The target is an intein from Flavobacterium, possibly a single domain of it.

Target sequence: MDSTIKRNAKHTMKQLLYLFTILFFNQLYSQTVVVQTIYKSIPPQEFSLEKNDFIFDTKEGTLLKKNTQDNIENKYYIEFKKEFYDENNNFYFVEYKTDFKKHNQNSGKKSDIGIFSIMYDKKDGTVLTVVLNFLEADSPALYLTEKGEESPKVKSLFE

Starting minibinder sequence: MKEKVPGMAFPKEKDGKKYLAVYVKEPSATKPSRVDLDEDGRVISSDSPALKKFFEENPELFKHSGPSFFELPL

Backbone model:
């Protein structure tokens, strides 16, 4: 066995492992999901125009919602809850819940306690909806992206 | 042949009671109907007699699940 080939293979594998470690850390520090939505519904109401930016920052443990029409911002403290794959519809769900420790440390309101979710189209990775489900509220607030508004499956629930 | 209709379910908790708020777009409806289910899948309330009847006849449908999106054969 050629010792030069063996040494080069060892260095290459070490470089690949180092590269994967760097990529993993960059993904961890870059875990920010920004979702732009254009419609809102509080069921059973029809969707109406309301443009919001949602910034899910899993590193900071926050969800920032900014209404881009009036610039009103709301901040929620979140932690991961679960992921769910719907094979029949090819939807992928990521759910967060109120991080009670950070919520309480920042004098958070009981009315802001909830479960907050993102629904993706698994085929292309686009976000279709954001849901703010405040537990004490009577109804959740549903928000559609442009892709969500174009989706026949999502529209069938509210059309 | 029955059409499947879409629905979404949302866990709720009020006054220490956990329940499931289920929205279903019934055939030909212009907006979704709602049924609230307790932790055992029993109907607490509904704004749709048809939806109430369906879940009363199918009590195990959501007893052990927490679905977020689904289709029903109504």
């Amino acid at each position: 066995m050629d010792s030069t080939i063996k040494r080069n293979a060892k260095h290459t594998m070490k470089q690949l492992l180092y590269l994967f470690t760097i990529l993993f850390f960059n993904q961890l520090y870059s875990q920010t999901v920004v979702v732009q939505t254009i419609y809102k519904s509080i069921p059973p109401q029809e969707f109406s125009l309301e443009k919001n930016d949602f910034i899910f920052d899993t590193k900071e443990g926050t969800l920032l919602k900014k209404n881009t029409q009036d610039n009103i911002e709301n901040k929620y403290y979140i932690e991961f809850k679960k992921e769910f794959y719907d094979e029949n519809n090819n939807f992928y769900f990521v759910e967060y819940k109120t991080d009670f420790k950070k919520h309480n440390q920042n004098s958070g309101k009981k009315s802001d306690i909830g479960i907050f979710s993102i629904m993706y189209d698994k085929k292309d990775g686009t976000v279709l909806t954001v849901v703010l489900n405040f537990l004490e509220a009577d109804s959740p607030a549903l928000y559609l992206t442009e892709k969500g508004e174009e989706s026949p499956k999502v529209k069938s629930l509210f059309e | 042949m029955k059409e499947k209709v879409p629905g979404m379910a949302f866990p709720k908790e009020k006054d220490g009671k956990k329940y499931l708020a289920v929205y279903v777009k019934e055939p030909s409806a212009t907006k979704p109907s709602r049924v609230d289910l307790d932790e055992d899948g029993r109907v607490i309330s509904s704004d749709s007699p048809a939806l109430k009847k369906f879940f009363e006849e199918n009590p195990e449908l959501f007893k052990h699940s927490g679905p977020s999106f689904f289709e029903l054969p109504l």

All structures and outcomes here are computed rather than measured, with each effect inferred by comparing predicted interfaces.

## Mutant 1: positions 10, 34 and 69

The binder changes phenylalanine 10 to methionine, arginine 34 to asparagine and phenylalanine 69 to serine. Together these are predicted to impair binding severely, and no reliable complex emerges. In the parent sequence, Phe10 rests against the target's Val131 and Pro140, Arg34 forms a salt bridge with its Asp138, and Phe69 meets its Phe91. Aromatic surface and a charge pair disappear at once, so the loss cannot be assigned to one change.

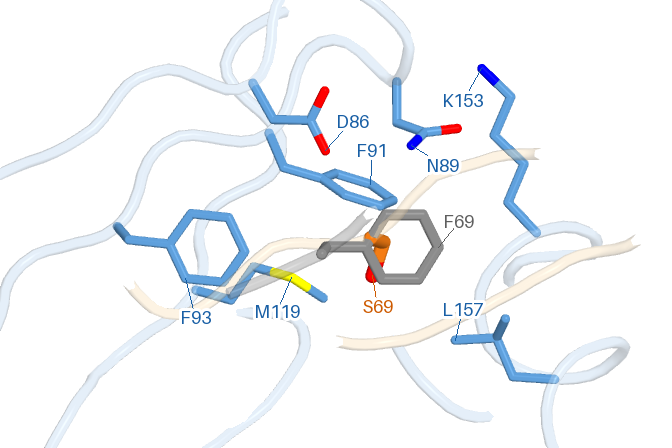
Phenylalanine 69 to serine near target Phe91, Phe93 and Leu157, with the old side chain gray, the new one orange and target residues blue. Throughout, dashed lines are the polar contacts of just the one model drawn; only those that persist from model to model count as bonds in the text.

## Mutant 2: position 8

Changing methionine 8 to isoleucine is predicted to impair binding. From the binder's first strand, methionine reaches both Leu142 and Leu157 of the target, whereas isoleucine keeps only Leu157. Binder Lys12 also loses its contact with target Ser139. Both side chains are hydrophobic, so the likely issue is shape: a shorter, branched residue cannot span the same distance.

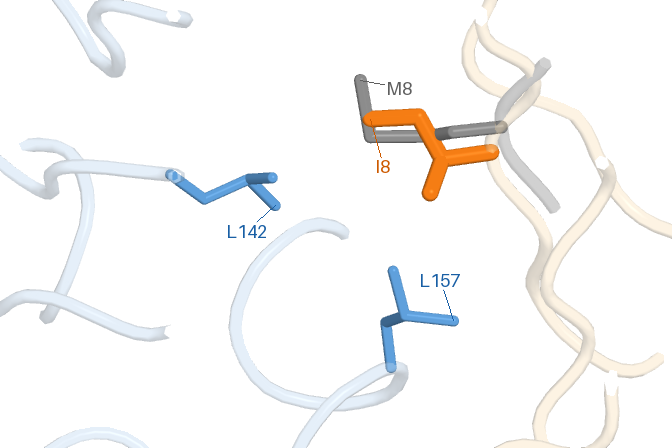
Methionine 8 to isoleucine, with target Leu142 and Leu157.

## Mutant 3: positions 10, 25 and 34

This mutant combines phenylalanine 10 to methionine, lysine 25 to arginine and arginine 34 to phenylalanine. The predicted result is greatly impaired binding, with no dependable placement of the binder. The parent's Lys25 lies along target Leu157 and hydrogen bonds to the backbone of Glu159, and arginine at least preserves its charge. As in mutant 1, the ring at 10 and the salt bridge from 34 go together, which makes both suspects.

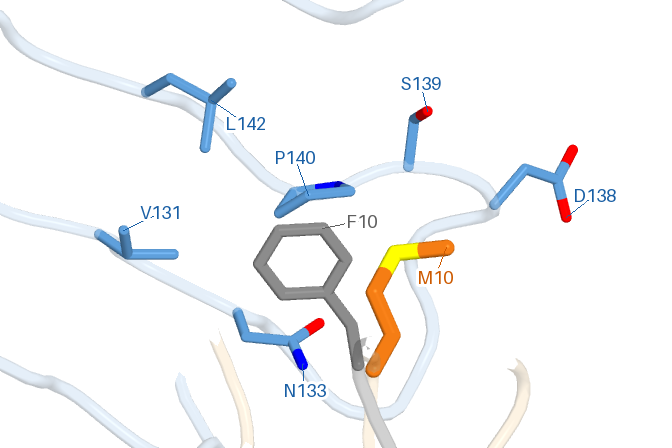
Phenylalanine 10 to methionine, with target Val131, Pro140 and Leu142.

## Mutant 4: positions 13, 14 and 31

Glutamate 13 to methionine, lysine 14 to isoleucine and lysine 31 to leucine are together predicted to impair binding sharply. The complex becomes too uncertain to interpret. Binder Glu13 originally lies against target Leu135 and shares a backbone hydrogen bond with it, while Lys14 and Lys31 only graze the target's Glu136 and Pro44. Methionine could keep a backbone bond, so these contacts do not readily explain the result.

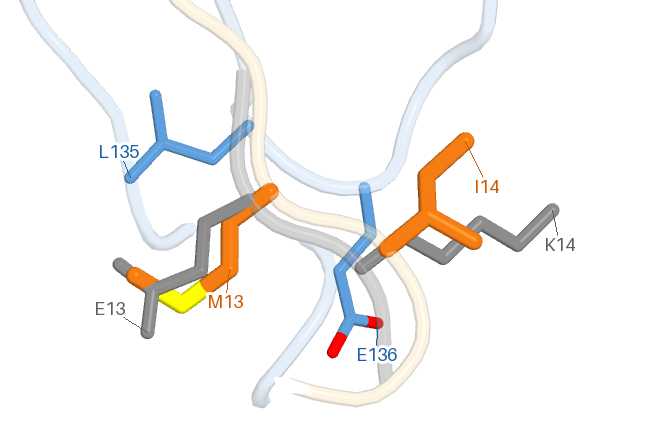
Glutamate 13 to methionine and lysine 14 to isoleucine, with target Leu135 and Glu136.

## Mutant 5: positions 11, 12, 13 and 32

The changes are proline 11 to alanine, lysine 12 to arginine, glutamate 13 to lysine and proline 32 to serine. Binding is predicted to be heavily impaired, and the binder finds no convincing position. In the parent, Pro11 touches target Ile115, and Pro32 touches Pro44 and Phe158. Binder Lys12 hydrogen bonds to target Asn133 and to the backbone of Phe134 and Ala137. Arginine's broad, flat tip may fit that arrangement poorly, though it is not tested alone.

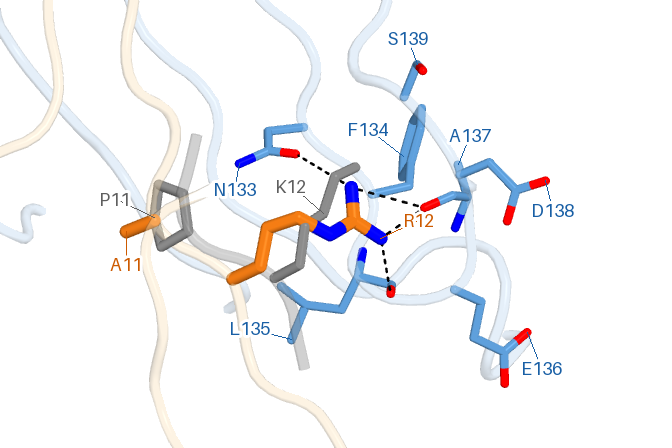
Lysine 12 to arginine and proline 11 to alanine, with the target segment from Asn133 to Ser139.

## Mutant 6: positions 7, 23, 69 and 71

Here we change glycine 7 to arginine, tyrosine 23 to aspartate, phenylalanine 69 to tyrosine and glutamate 71 to lysine. The set is predicted to impair binding greatly and yields no trustworthy structure. The parent's Tyr23 contacts target Pro43 and hydrogen bonds to Ser139. Aspartate removes that ring and brings negative charge near target Asp138. Arginine could also cause crowding where Gly7 brushes target Leu157, so several causes are plausible.

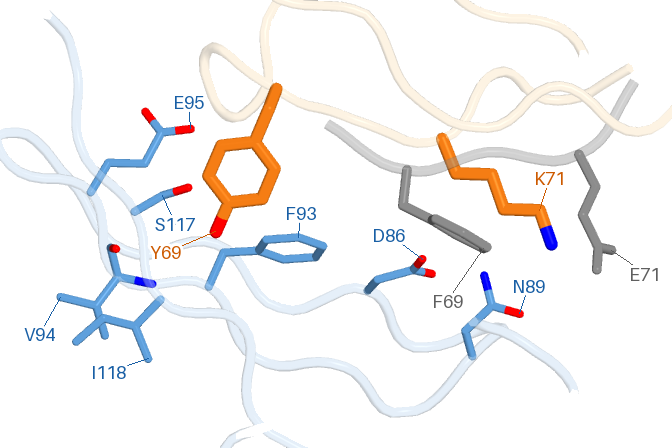
Phenylalanine 69 to tyrosine and glutamate 71 to lysine, laid onto the earlier pose near target Phe93, Glu95 and Ser117.

## Mutant 7: positions 12, 31 and 32

With lysine 12 to arginine, lysine 31 to serine and proline 32 to leucine, the prediction is a large impairment of binding. No bound arrangement is credible. As in mutant 5, the binder replaces both the lysine that bonds to the target loop around Phe134 and the proline beside target Pro44. The repetition suggests that one of them matters, without telling us which.

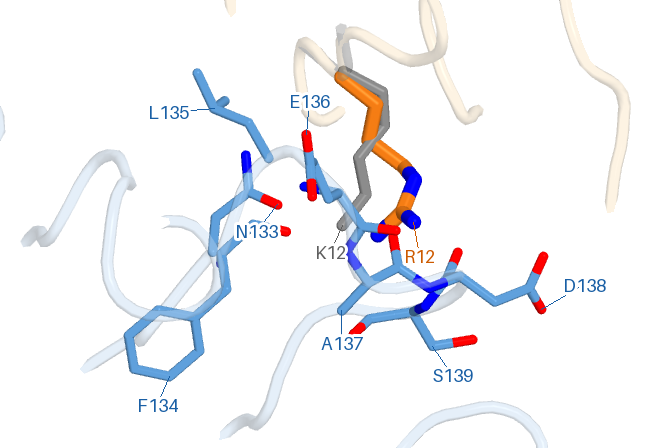
Lysine 12 to arginine, laid onto the earlier pose beside target Asn133, Phe134 and Ala137.

## Mutant 8: position 6

Proline 6 to threonine leaves predicted binding essentially unchanged. Proline sits against the target's helical residues Ser156 and Leu157. Threonine keeps the Leu157 contact and hydrogen bonds to Ser156. Elsewhere, binder Pro67 and Phe69 pick up target Glu95 and Leu157, while Pro32 loses Phe158. An added hydrogen bond need not be a net gain, and the parent sequence stays.

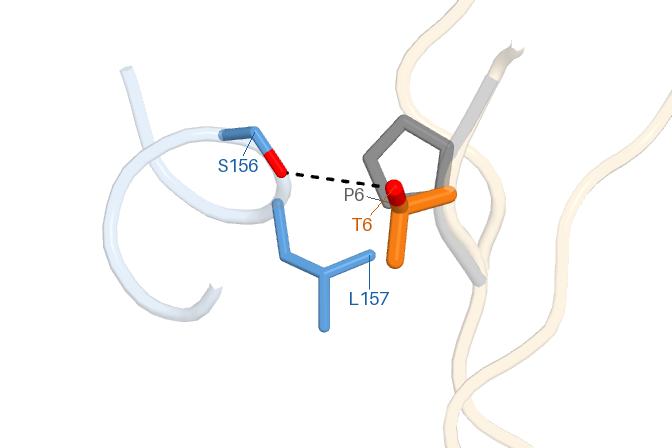
Proline 6 to threonine, with target Ser156 and Leu157.

## Mutant 9: position 69

Changing phenylalanine 69 to leucine has little predicted effect on binding. The ring's contact with target Phe91 gives way to glancing contacts with Asn88, Asn89 and Leu157. Binder Phe10 gains target Asn133, and Lys25 loses Leu157. The aromatic pairing therefore seems dispensable at this stage, at least with a hydrophobic replacement. The change is not kept.

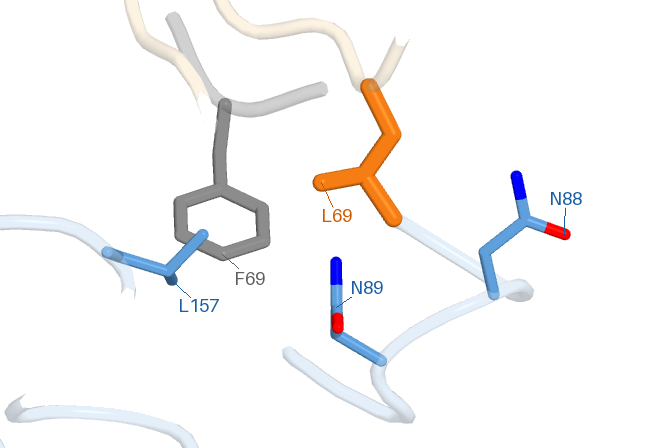
Phenylalanine 69 to leucine, with the old binder laid onto the new pose near target Asn88, Asn89 and Leu157.

## Mutant 10: position 25

On its own, lysine 25 to glutamate is predicted to impair binding drastically, leaving no well-defined complex. Lysine, on the binder's second strand, lays its carbon chain against target Leu157 and donates a hydrogen bond to the backbone of Glu159. Glutamate cannot donate that bond, and it probably repels the acidic end of the target chain.

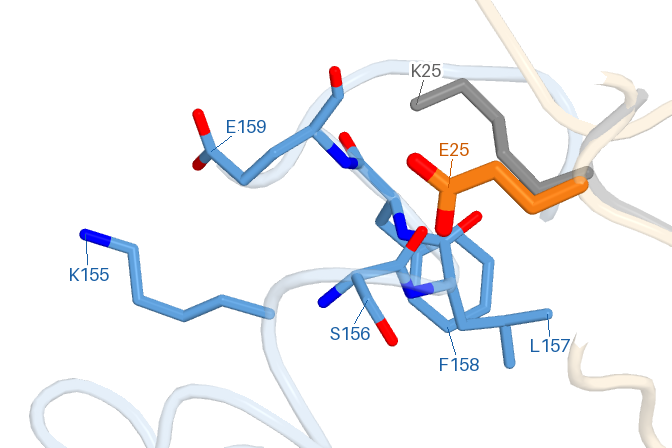
Lysine 25 to glutamate, laid onto the earlier pose beside target residues Lys155 to Glu159.

## Mutant 11: positions 13, 23 and 34

Glutamate 13 to alanine, tyrosine 23 to asparagine and arginine 34 to glutamate come as a group. Predicted binding is far weaker, and the binder's placement is unresolved. Glutamate at 34 would face target Asp138 with a like charge, while the smaller residues at 13 and 23 offer less surface to target Leu135 and Pro43. Any of these could contribute.

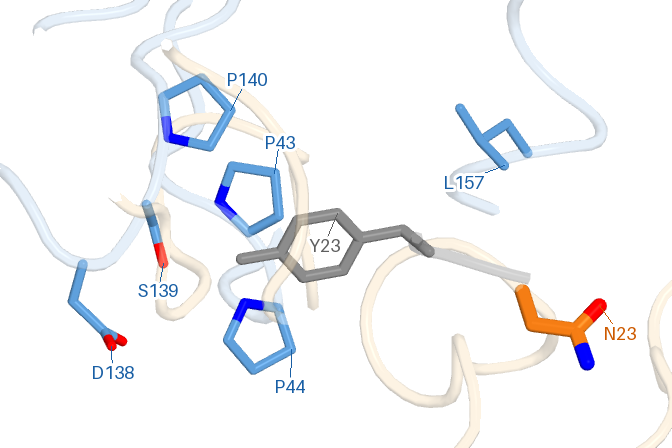
Tyrosine 23 to asparagine, laid onto the earlier pose near target Pro43, Ser139 and Pro140.

## Mutant 12: position 23

Tyrosine 23 to phenylalanine is predicted to improve binding. Removing the hydroxyl gives up the hydrogen bond to target Ser139, but the ring now touches Pro140 as well as Pro43. Binder Phe69 gains target Leu157, Lys25 shifts from Leu157 toward Glu159, and Pro32 loses Phe158. A site flanked by prolines appears to reward nonpolar contact more than that hydrogen bond. This mutant becomes the parent sequence.

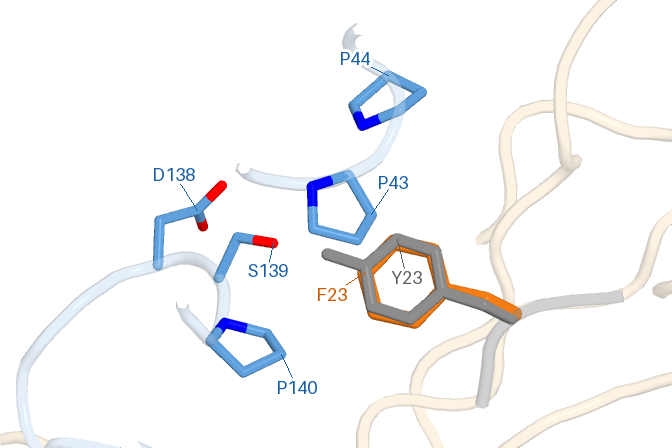
Tyrosine 23 to phenylalanine, with target Pro43, Ser139 and Pro140.

## Mutant 13: position 34

The single change arginine 34 to tyrosine is predicted to impair binding strongly, and the model offers no reliable complex. Arginine, on the binder's third strand, pairs with the charge of target Asp138 and hydrogen bonds to its backbone. Neutral tyrosine cannot form the salt bridge. Losing arginine is enough here, and it may also account for mutants 1, 3 and 11.

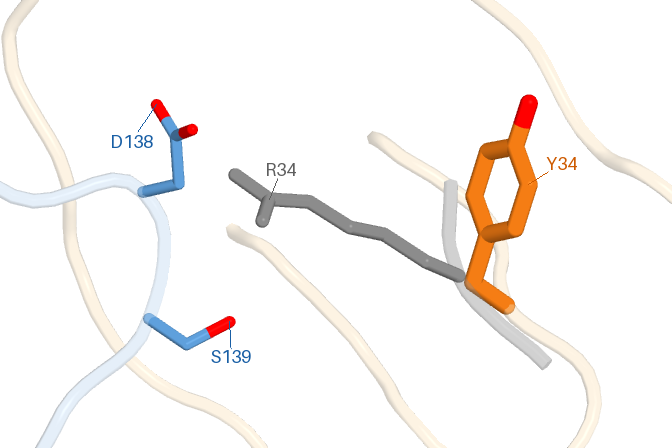
Arginine 34 to tyrosine, with target Asp138 and Ser139.

## Mutant 14: positions 10, 32 and 64

Phenylalanine 10 to tyrosine, proline 32 to serine and histidine 64 to glutamine are jointly predicted to improve binding. Tyr10 keeps target Val131 and Pro140 and trades Leu142 for Asn133. Ser32 leaves target Pro44 and makes a backbone hydrogen bond with Glu159, perhaps helped by the amide hydrogen that proline lacks. Position 64 has no consistent contact before or after.

Binder Lys31 also gains a salt bridge with target Glu46, and Lys25 moves its hydrogen bond from Glu159 to the Lys155 backbone. The credit cannot be divided, and all three changes enter the parent sequence. Since Ser32 is tolerated here, Arg12 becomes a likelier culprit in mutants 5 and 7.

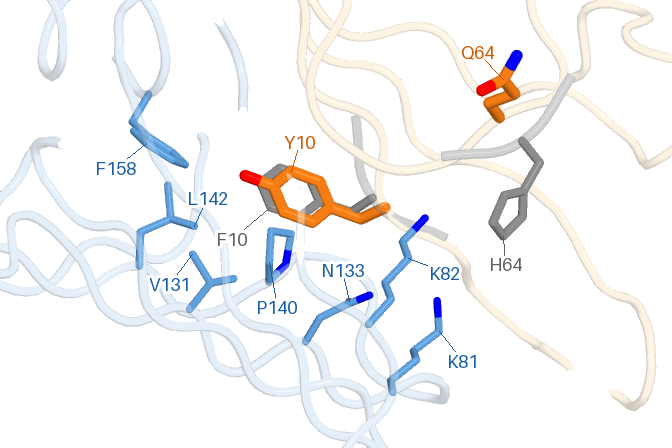
Phenylalanine 10 to tyrosine and histidine 64 to glutamine, with target Lys82, Val131, Asn133 and Pro140.

## Mutant 15: positions 4, 10, 13 and 19

We change lysine 4 to methionine, tyrosine 10 to phenylalanine, glutamate 13 to glutamine and tyrosine 19 to glycine. The combination is predicted to impair binding considerably. Phe10 loses target Asn133, while Gln13 preserves the backbone bond to Leu135. Positions 4 and 19 lose only faint contacts, but the binder's Lys31 salt bridge and its Lys25 bond to target Lys155 also vanish. Glycine may destabilize the second strand, although the contacts do not establish a cause.

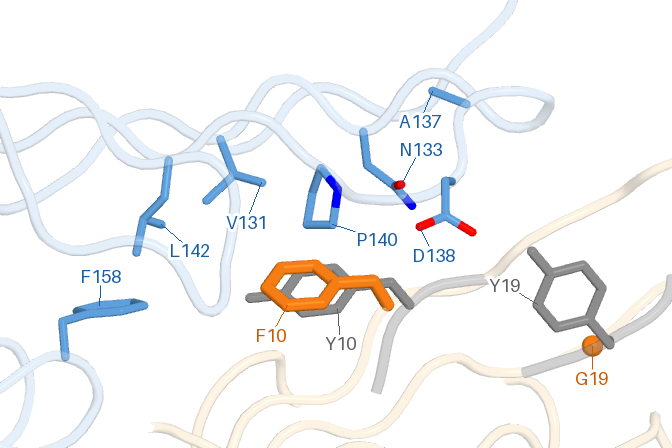
Tyrosine 10 to phenylalanine and tyrosine 19 to glycine, with target Val131, Asn133, Asp138 and Pro140.

## Mutant 16: positions 10, 23 and 67

This mutant carries tyrosine 10 to phenylalanine, phenylalanine 23 to tyrosine and proline 67 to phenylalanine. A marked impairment of binding is predicted. Phe10 adds target Leu142, and Tyr23 regains the hydrogen bond to Ser139. In a binder loop, Pro67 touches target Phe84, Asp86 and Phe93, but its replacement keeps only Phe93. The new bonds from binder Lys25, Lys31 and Ser32 seen in mutant 14 are lost too. Restoring Tyr23 is a reasonable suspect, given mutant 12.

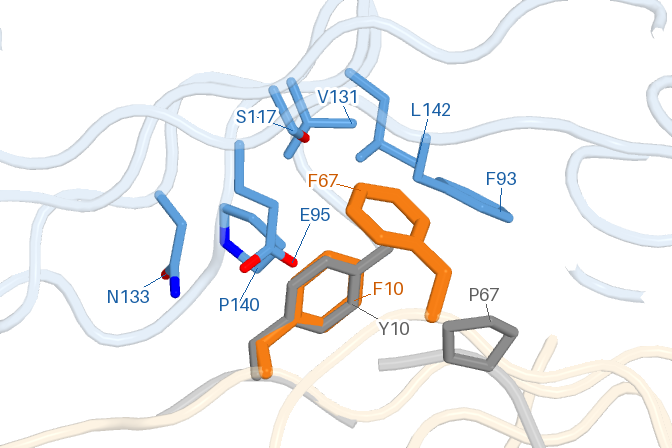
Tyrosine 10 to phenylalanine and proline 67 to phenylalanine, with target Phe93, Val131, Pro140 and Leu142.

## Mutant 17: positions 10, 29, 62 and 67

The changes are tyrosine 10 to phenylalanine, alanine 29 to glycine, phenylalanine 62 to tyrosine and proline 67 to phenylalanine. This set is predicted to improve binding. The binder shifts on the target, and Phe67 now reaches Phe93, Val131 and Phe158, while Phe10 trades Val131 for Leu142. Positions 29 and 62 make no lasting target contact. Binder Lys14 settles against target Glu136, although the Lys31 salt bridge is lost.

Mutant 16 shares the changes at 10 and 67, so their value seems to depend on context: keeping Phe23, or indirect effects from 29 and 62, may allow the new fit. All four changes are kept.

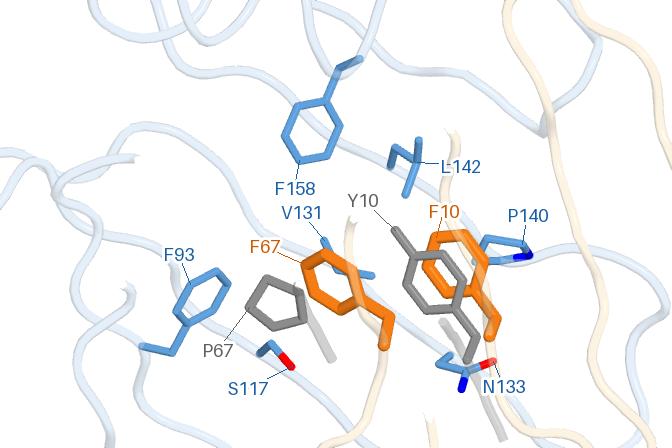
Tyrosine 10 to phenylalanine and proline 67 to phenylalanine, with target Phe93, Val131, Leu142 and Phe158.

## What the target favors

Mutant 17 is the best design overall, with a confidently modelled interface and predicted binding far better than at the start. It carries Phe23, Gly29, Ser32, Tyr62, Gln64 and Phe67, with position 10 back at phenylalanine.

Final sequence: MKEKVPGMAFPKEKDGKKYLAVFVKEPSGTKSSRVDLDEDGRVISSDSPALKKFFEENPELYKQSGFSFFELPL

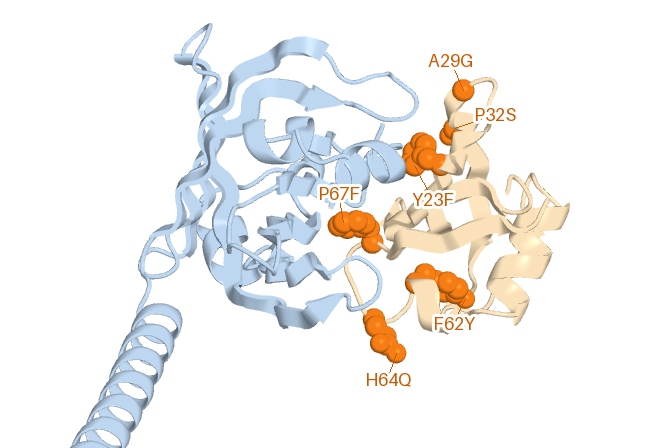
The whole final complex, with the target pale blue, the binder pale orange and side chains that differ from the start as orange spheres.

The predictions favor broad nonpolar contact. This means an aromatic ring at binder position 10 against target Pro140, phenylalanine at 23 between Pro43 and Pro140, and a long, flexible methionine at 8. In the final pose, Phe67 and Phe69 cover the target's hydrophobic patch of Phe91, Phe93, Met119, Val131, Leu157 and Phe158, though Phe67 is favorable only in the right company.

Around this patch, the predictions favor Lys12 bonding into the target's loop, backbone bonds from binder positions 11 and 13 to target Asn133 and Leu135, and Lys25 near target Glu159. Arg34 is also worth keeping: every replacement fares badly, even though its contact with target Asp138 is not evident in the final pose.

The clearest things to avoid are an acid at 25, tyrosine at 34, isoleucine at 8 and a hydroxyl on the ring at 23. Arginine at 12, small polar residues at 23 and glycine at 19 also look unfavorable, but are tested only alongside other changes.